# A minibinder against a bacterial DUF5615 domain-containing protein

A phenylalanine on a helix of the target, a bacterial DUF5615 domain-containing protein, lay against both the first and third helices of a 70-residue minibinder.

Target sequence: MNFFSDHDVYGQTIKFLHAHGHSVTRAQDVGLADAEDLEILRHATNHNLILLTRDSDFGILVFQQQEYSRGVIFLRVHPITLHAVHQQLLRVLAELTEAELYRSFITVESTRYRLRKLP

Starting binder sequence: MRARIEWAMDIFFGYDREEKAKMMGMVEIRYLQLEAMLRRGEATPEIIEEYEIYREILERMRADMAEEAQ

This is the structural model for those sequences.
Amino acid sequence: MNFFSDHDVYGQTIKFLHAHGHSVTRAQDVGLADAEDLEILRHATNHNLILLTRDSDFGILVFQQQEYSRGVIFLRVHPITLHAVHQQLLRVLAELTEAELYRSFITVESTRYRLRKLP
Amino acid sequence: MRARIEWAMDIFFGYDREEKAKMMGMVEIRYLQLEAMLRRGEATPEIIEEYEIYREILERMRADMAEEAQ
Repeated sequence: MNFFSDHDVYGQTIKFLHAHGHSVTRAQDVGLADAEDLEILRHATNHNLILLTRDSDFGILVFQQQEYSRGVIFLRVHPITLHAVHQQLLRVLAELTEAELYRSFITVESTRYRLRKLP
Repeated sequence: MRARIEWAMDIFFGYDREEKAKMMGMVEIRYLQLEAMLRRGEATPEIIEEYEIYREILERMRADMAEEAQ
């Protein structure tokens, strides 16, 4: 799958996704290092990329956005939980198709993930 | 309109206290903007509906945060 990461996603998460055959473009790699969250969300949407973020603000931004996103994966992660959260991320990618991720906000935690599809 | 309200509340209930406070603040900002538009007579039917959605979610968020403060 093709992902877009905001600037707060850990490098270890990006390496993990690459190692499992996924493509990740970072905000800083496309000139968006200082971009506001809404601009980041719009970039991911316009380029058909799934947004990776550690910022809970994207939940309300997805709600407020009139254009629908490809999908947002919200990683509730910090350094000590990286391994556990990455295992749950693998479950998301194994259990959900791109069609199921479409218009969805997915919260990924150490012990579970939750999918919430926009109405 | 109901489906959007319930989606927002489902997201909110899944957040921790700090995340809830931040989301509620963002909702409040937009609510105040919509209210101001109504008071100036600038509201379309679409803006009136959005105002009603934000009013309800903000009311429910405030009630939840007040209970957590106990």

That residue, F63, belonged to a hydrophobic stretch of the target that included I60 and L61, flanked by polar D57 and Q64. The binder's second helix covered I60, while its first also reached the target's F105 and the segment from R116 to P119. All structures and outcomes here were computed rather than measured, and real binding may differ.

## Trial 1: A8→I

The binder's A8, in helix 1, rested against the target's F63. The mutation A8→I amounted to an upgrade in predicted binding and was kept. Isoleucine retained that contact and also reached the target's I60, probably filling hydrophobic space that a methyl group had left empty.

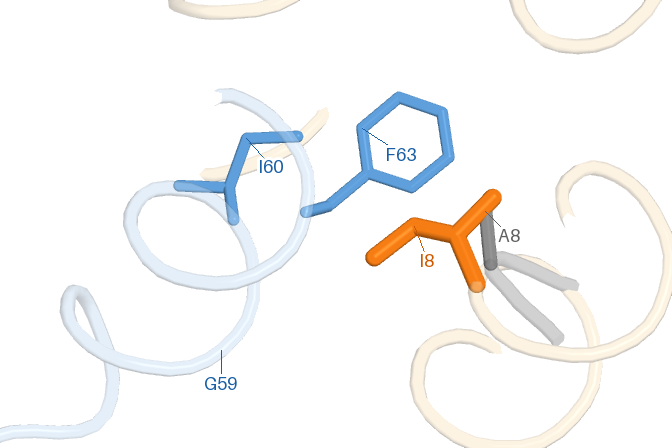
A8→I, with the old side chain gray, the new one orange, and target residues G59, I60 and F63 blue. Dashes in these pictures mark polar contacts in a single prediction; the discussion ignores those that don't recur across predictions.

## Trial 2: K22→L

In helix 2, the binder's K22 formed a salt bridge with the target's D57. In the modelled complex, the K22→L variant bound about as favorably as the best design so far, and it was not adopted. Leucine only grazed D57, suggesting that the salt bridge had contributed little, as is common for ion pairs exposed to water.

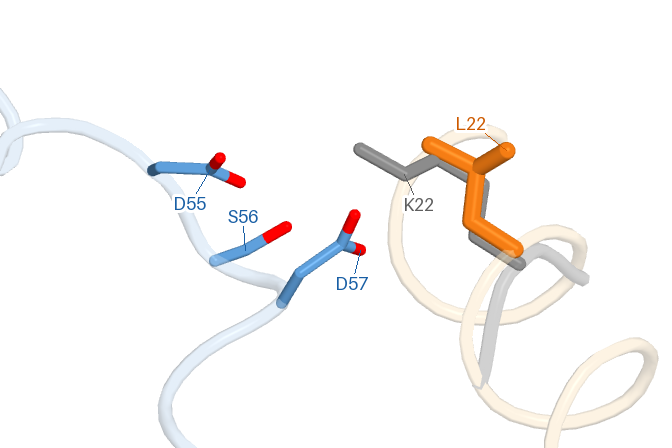
K22→L beside target residues D55, S56 and D57.

## Trial 3: D16→T, K22→R and M26→F

The binder's loop residue D16 brushed the target's R76. In helix 2, K22 paired with the target's D57, and M26 lay across D57, I60 and L61. The predicted consequence of mutating all three was a gain in binding, and they were carried forward.

T16 stayed marginal, R22 preserved the salt bridge, and F26 covered the target's D57 and I60. A rigid ring may have suited this surface better than flexible methionine, but the gain could not be assigned to any one mutation.

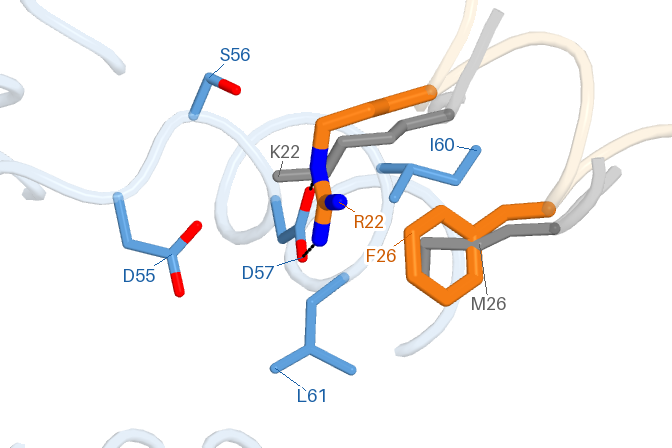
M26→F and K22→R near target residues D57, I60 and L61.

## Trial 4: W7→F

The binder's W7, in helix 1, nestled among the target's V62, F63, F105 and R116 through P119, hydrogen bonding to the backbone of R116 and K117. With W7→F, the computed strength of binding persisted, and tryptophan stayed.

Phenylalanine kept the packing without the hydrogen bonds. Elsewhere, the binder's D10 lost its salt bridge to the target's R116, while R22 and M23 gained packing against the target's D57 and G59, respectively. Aromatic bulk seemed to matter most here, although the added contacts may have offset a loss.

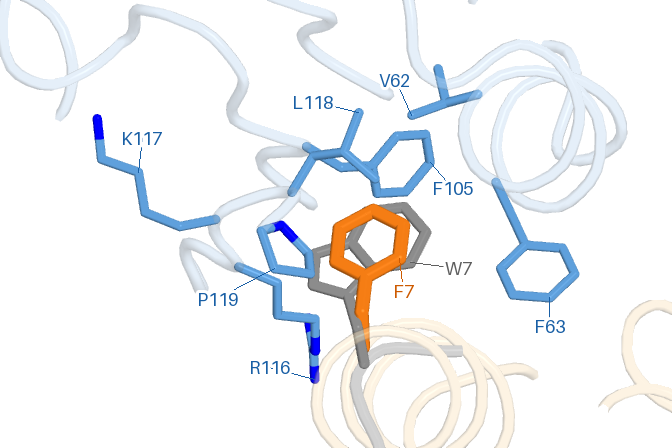
W7→F among target residues V62, F63, F105 and R116 through P119.

## Trial 5: I11→A, F26→I and R30→K

In binder helix 1, I11 touched the target's F105 and R116. In helix 2, F26 covered the target's D57 and I60, and R30 skimmed Q64. The triple variant was predicted to be a far weaker binder than the best design so far and was dropped.

I26 and K30 made much the same contacts as their predecessors, but A11 lost F105 and scarcely reached R116. That target arginine also lost its backbone hydrogen bond with the binder's W7 and its packing with D10. A cavity at position 11 was a plausible cause, though never tested alone.

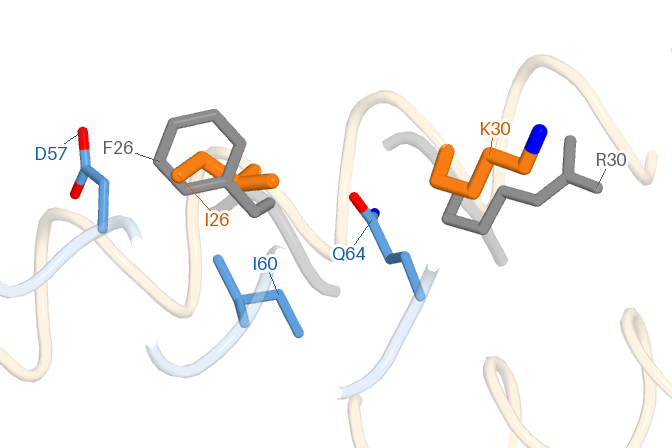
F26→I and R30→K beside target residues D57, I60 and Q64.

## Trial 6: R4→Y, D10→G and I53→R

In binder helix 1, R4 leaned on the target's F63 and Q66 and hydrogen bonded to the F63 backbone, while D10 paired with R116. I53, in helix 3, lightly touched F63. Modelled recognition of the target was far poorer with these mutations, and none was kept.

Y4 left F63, contacting the target's Q66 and P119 and bonding to the P119 backbone. G10 hardly met R116, and R53 only brushed Q66. Lost contacts and glycine's tendency to destabilize helices could both have contributed.

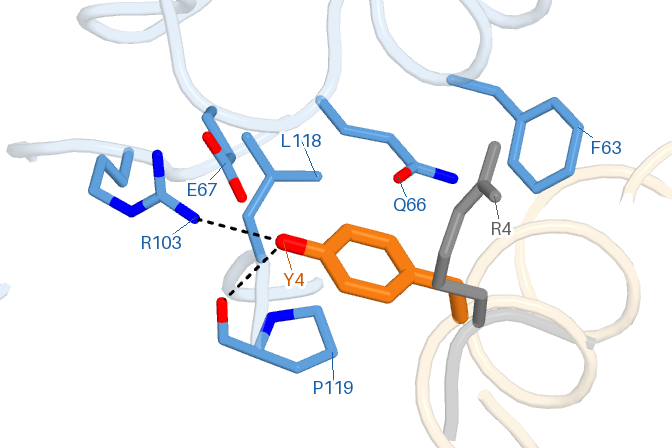
R4→Y near target residues F63, Q66 and P119.

## Trial 7: Y54→H

The binder's Y54, in helix 3, lay against the target's F63 and hydrogen bonded to Q64. Y54→H counted as an upgrade to predicted binding and joined the best design so far.

Histidine kept the bond to Q64 but gave up F63. The binder's F26 gained contact with the target's L61 and a backbone hydrogen bond to Q64, and its E50 bonded to Q66, although W7 lost the target's V62. The smaller ring may have let helices 2 and 3 settle closer to the target.

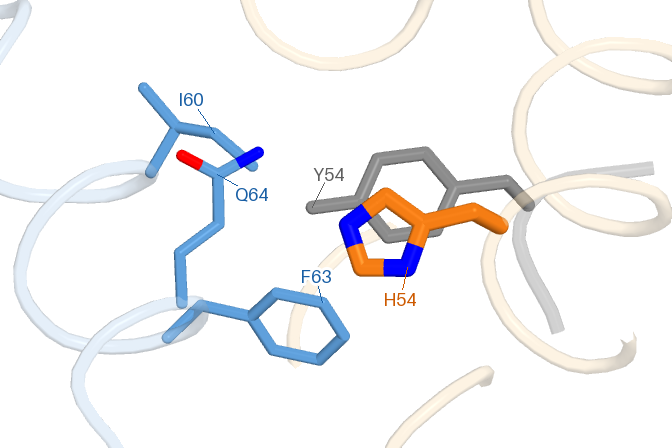
Y54→H beside target residues I60, F63 and Q64.

## Trial 8: F26→S, H54→Q and I57→V

The binder's F26 now spanned the target's D57, I60 and L61, and both its backbone and H54 bonded to Q64. I57, in binder helix 3, pressed against the target's F63. In the computed complex, the variant bound far less favorably than the best design so far and was discarded.

Q54 preserved its hydrogen bond, but S26 and V57 made only glancing contact, and the binder's V27 parted from the target's I60. Shrinking two hydrophobic side chains together probably uncovered too much of the target helix.

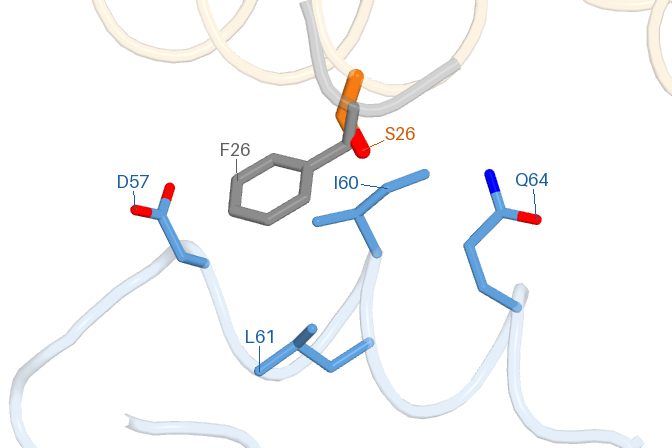
F26→S near target residues D57, I60, L61 and Q64.

## Trial 9: F26→W

This mutation enlarged the binder ring that lay over the target's D57, I60 and L61. Its predicted consequence for complex formation was a loss, so F26 remained. Tryptophan touched I60 and hydrogen bonded to D57, but lost L61 and the backbone bond to Q64. The larger ring apparently could not sit in the same way.

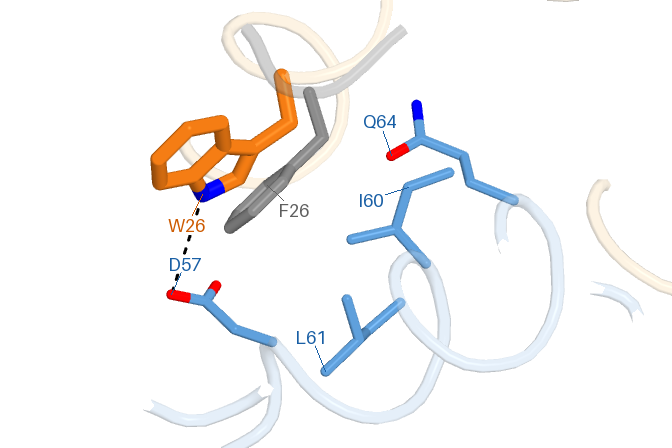
F26→W against target residues D57, I60, L61 and Q64.

## Trial 10: D10→Q

The binder's D10, in helix 1, lay against the target's R116 in a salt bridge. For D10→Q, the expected strength of binding shrank, and aspartate was retained.

Neutral glutamine scarcely touched R116, and the binder's F26 lost the target's L61. Charge pairing probably helped, but the bridge had vanished without evident cost in trial 4, so the lost packing may have mattered too.

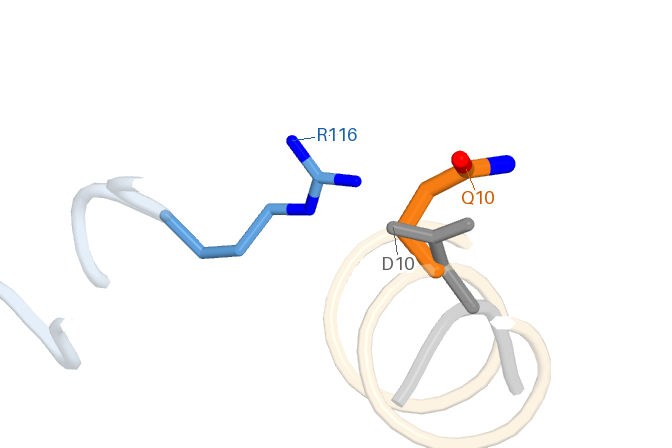
D10→Q beside target residue R116.

## Trial 11: I8→L, Y15→E and M23→L

The binder's I8 touched the target's I60 and F63, and M23 in helix 2 also met I60. In the binder's loop, Y15 rested on the target's S56 and F74 and bonded to the S56 backbone. Set against the best design so far, the variant was a far weaker predicted binder and was rejected.

It could not be placed reliably on the target, so no new contacts explained the result. Replacing an aromatic ring with a charge was the most drastic change chemically, but either leucine might also have fitted poorly.

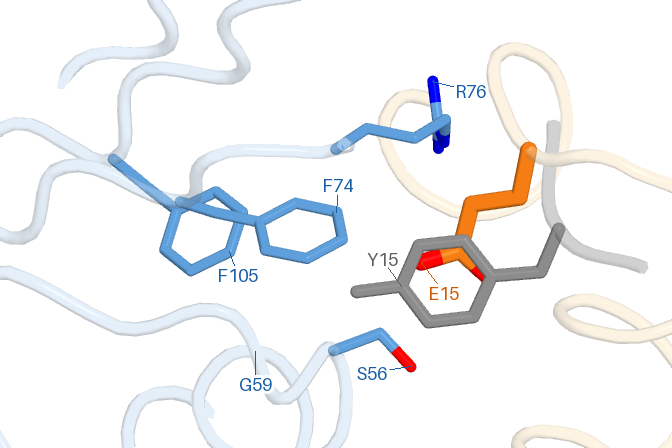
Y15→E with target residues S56, F74 and R76.

## Trial 12: F26→S

Serine alone now replaced the binder's F26, which covered the target's D57, I60 and L61. Predicted recognition was poorer than in the best design so far, and the mutation was dropped.

Serine kept only I60, presumably being too small to span the patch. The loss was milder than in trial 8, suggesting that H54→Q, I57→V or both had added to the damage there.

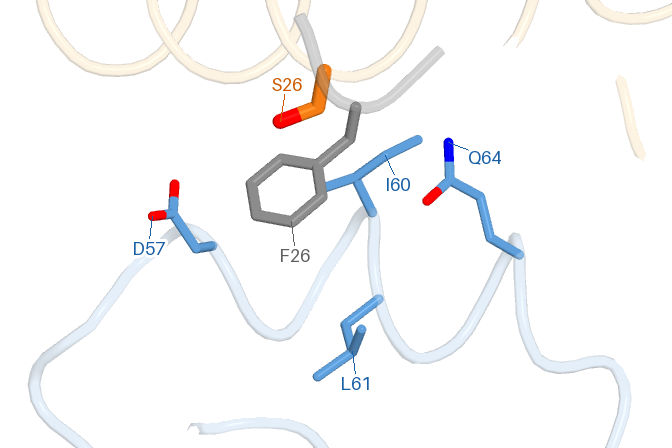
F26→S beside target residues D57, I60, L61 and Q64.

## Trial 13: E50→F

The binder's E50, in helix 3, hydrogen bonded to the target's Q66. E50→F proved roughly neutral for modelled binding and was not adopted. Phenylalanine lay against the target's Q64 instead, while the binder's R4 lost its hold on F63 and Q66. The new packing may have balanced those losses.

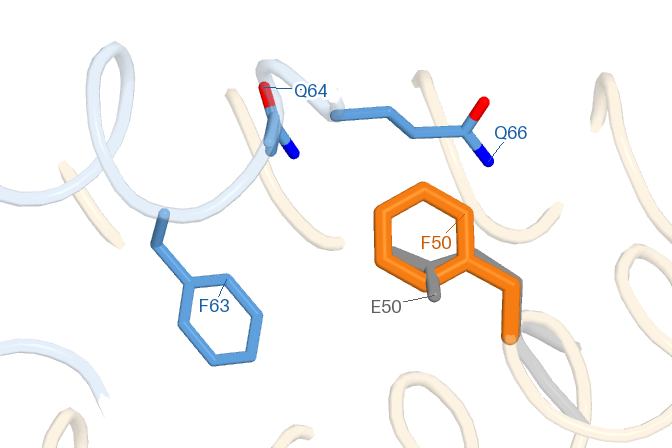
E50→F near target residues F63, Q64 and Q66.

## Trial 14: F26→K

The binder's F26 touched the target's acidic D57 as well as nonpolar I60 and L61. In the modelled complex, F26→K bound less favorably than the best design so far and was set aside.

Lysine formed a salt bridge with D57 and kept I60, but lost L61 and the backbone bond to Q64. A complementary charge seemed a poor exchange for the ring's fit.

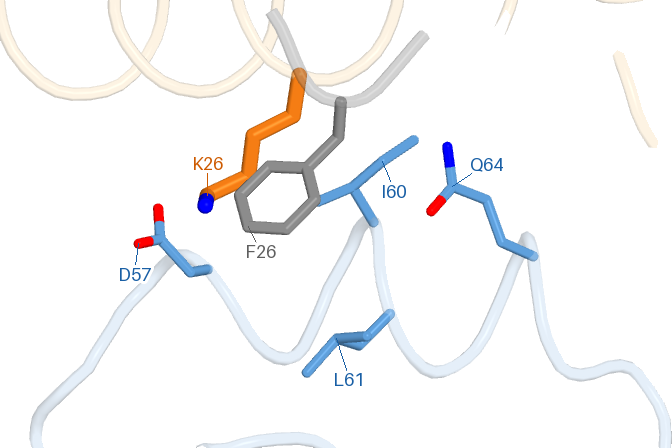
F26→K against target residues D57, I60, L61 and Q64.

## Trial 15: W7→M, I8→Y and I11→F

W7, I8 and I11 formed the hydrophobic face of binder helix 1, together contacting the target's I60, F63, F105 and R116 through P119. The computed consequence of these mutations was a large loss of binding, and none was kept.

No dependable arrangement of the complex emerged, leaving the cause uncertain. Rings at positions 8 and 11 may have crowded the interface just as position 7 lost its aromatic surface.

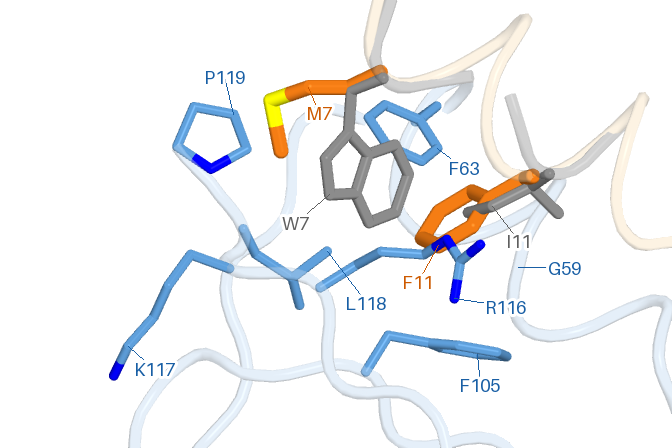
W7→M and I11→F with target residues F63, F105 and R116 through P119.

## Trial 16: F26→H

Histidine put a smaller, polar ring where the binder's F26 had met the target's D57, I60 and L61. The predicted strength of binding fell, and phenylalanine stayed.

H26 touched D57 and I60 and hydrogen bonded to D57, but lacked the L61 contact and the backbone bond to Q64. Aromatic character alone appeared insufficient.

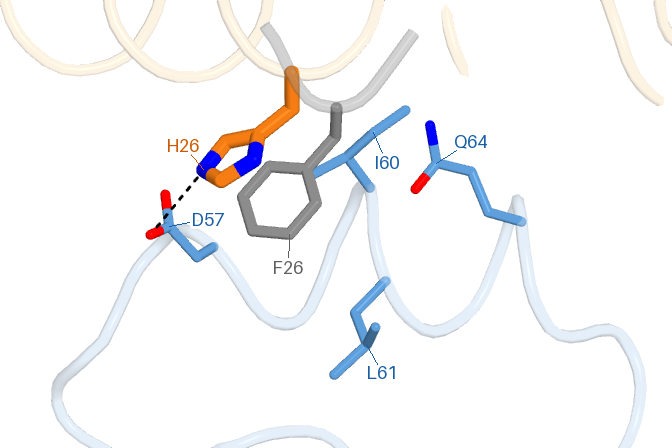
F26→H near target residues D57, I60, L61 and Q64.

## The final design

The best design overall emerged from trial 7, carrying A8→I, D16→T, K22→R, M26→F and Y54→H. It was predicted to bind far better than the start, with a confidently modelled interface.

Final binder sequence: MRARIEWIMDIFFGYTREEKARMMGFVEIRYLQLEAMLRRGEATPEIIEEYEIHREILERMRADMAEEAQ

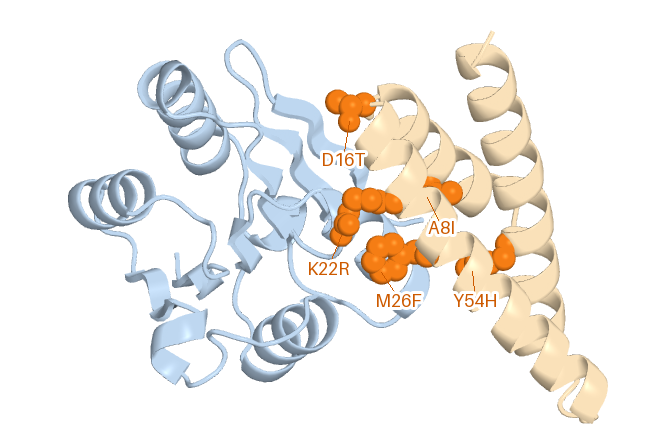
The final complex, with the target pale blue, the binder pale orange, and side chains that differ from the start as orange spheres.

## What the target wants from a binder

The predictions favored closely fitted hydrophobic cover over the target's I60, L61, F63 and F105. On the binder, that meant an aromatic residue at 7, isoleucine rather than alanine at 8, and phenylalanine at 26. I11, Y15, M23 and I57 also carried the interface, though they were only changed in combinations. Among polar binder positions, the predictions preferred aspartate to glutamine at 10, facing the target's R116, and histidine to tyrosine at 54, facing Q64. Positions 22 and 50 each tolerated a nonpolar replacement.

The predictions argued against serine, lysine, histidine or tryptophan at 26, even where a polar bond to the target's D57 was gained. They most strongly disfavored combinations that shrank or reshaped several packing residues at once, or that included glycine within helix 1.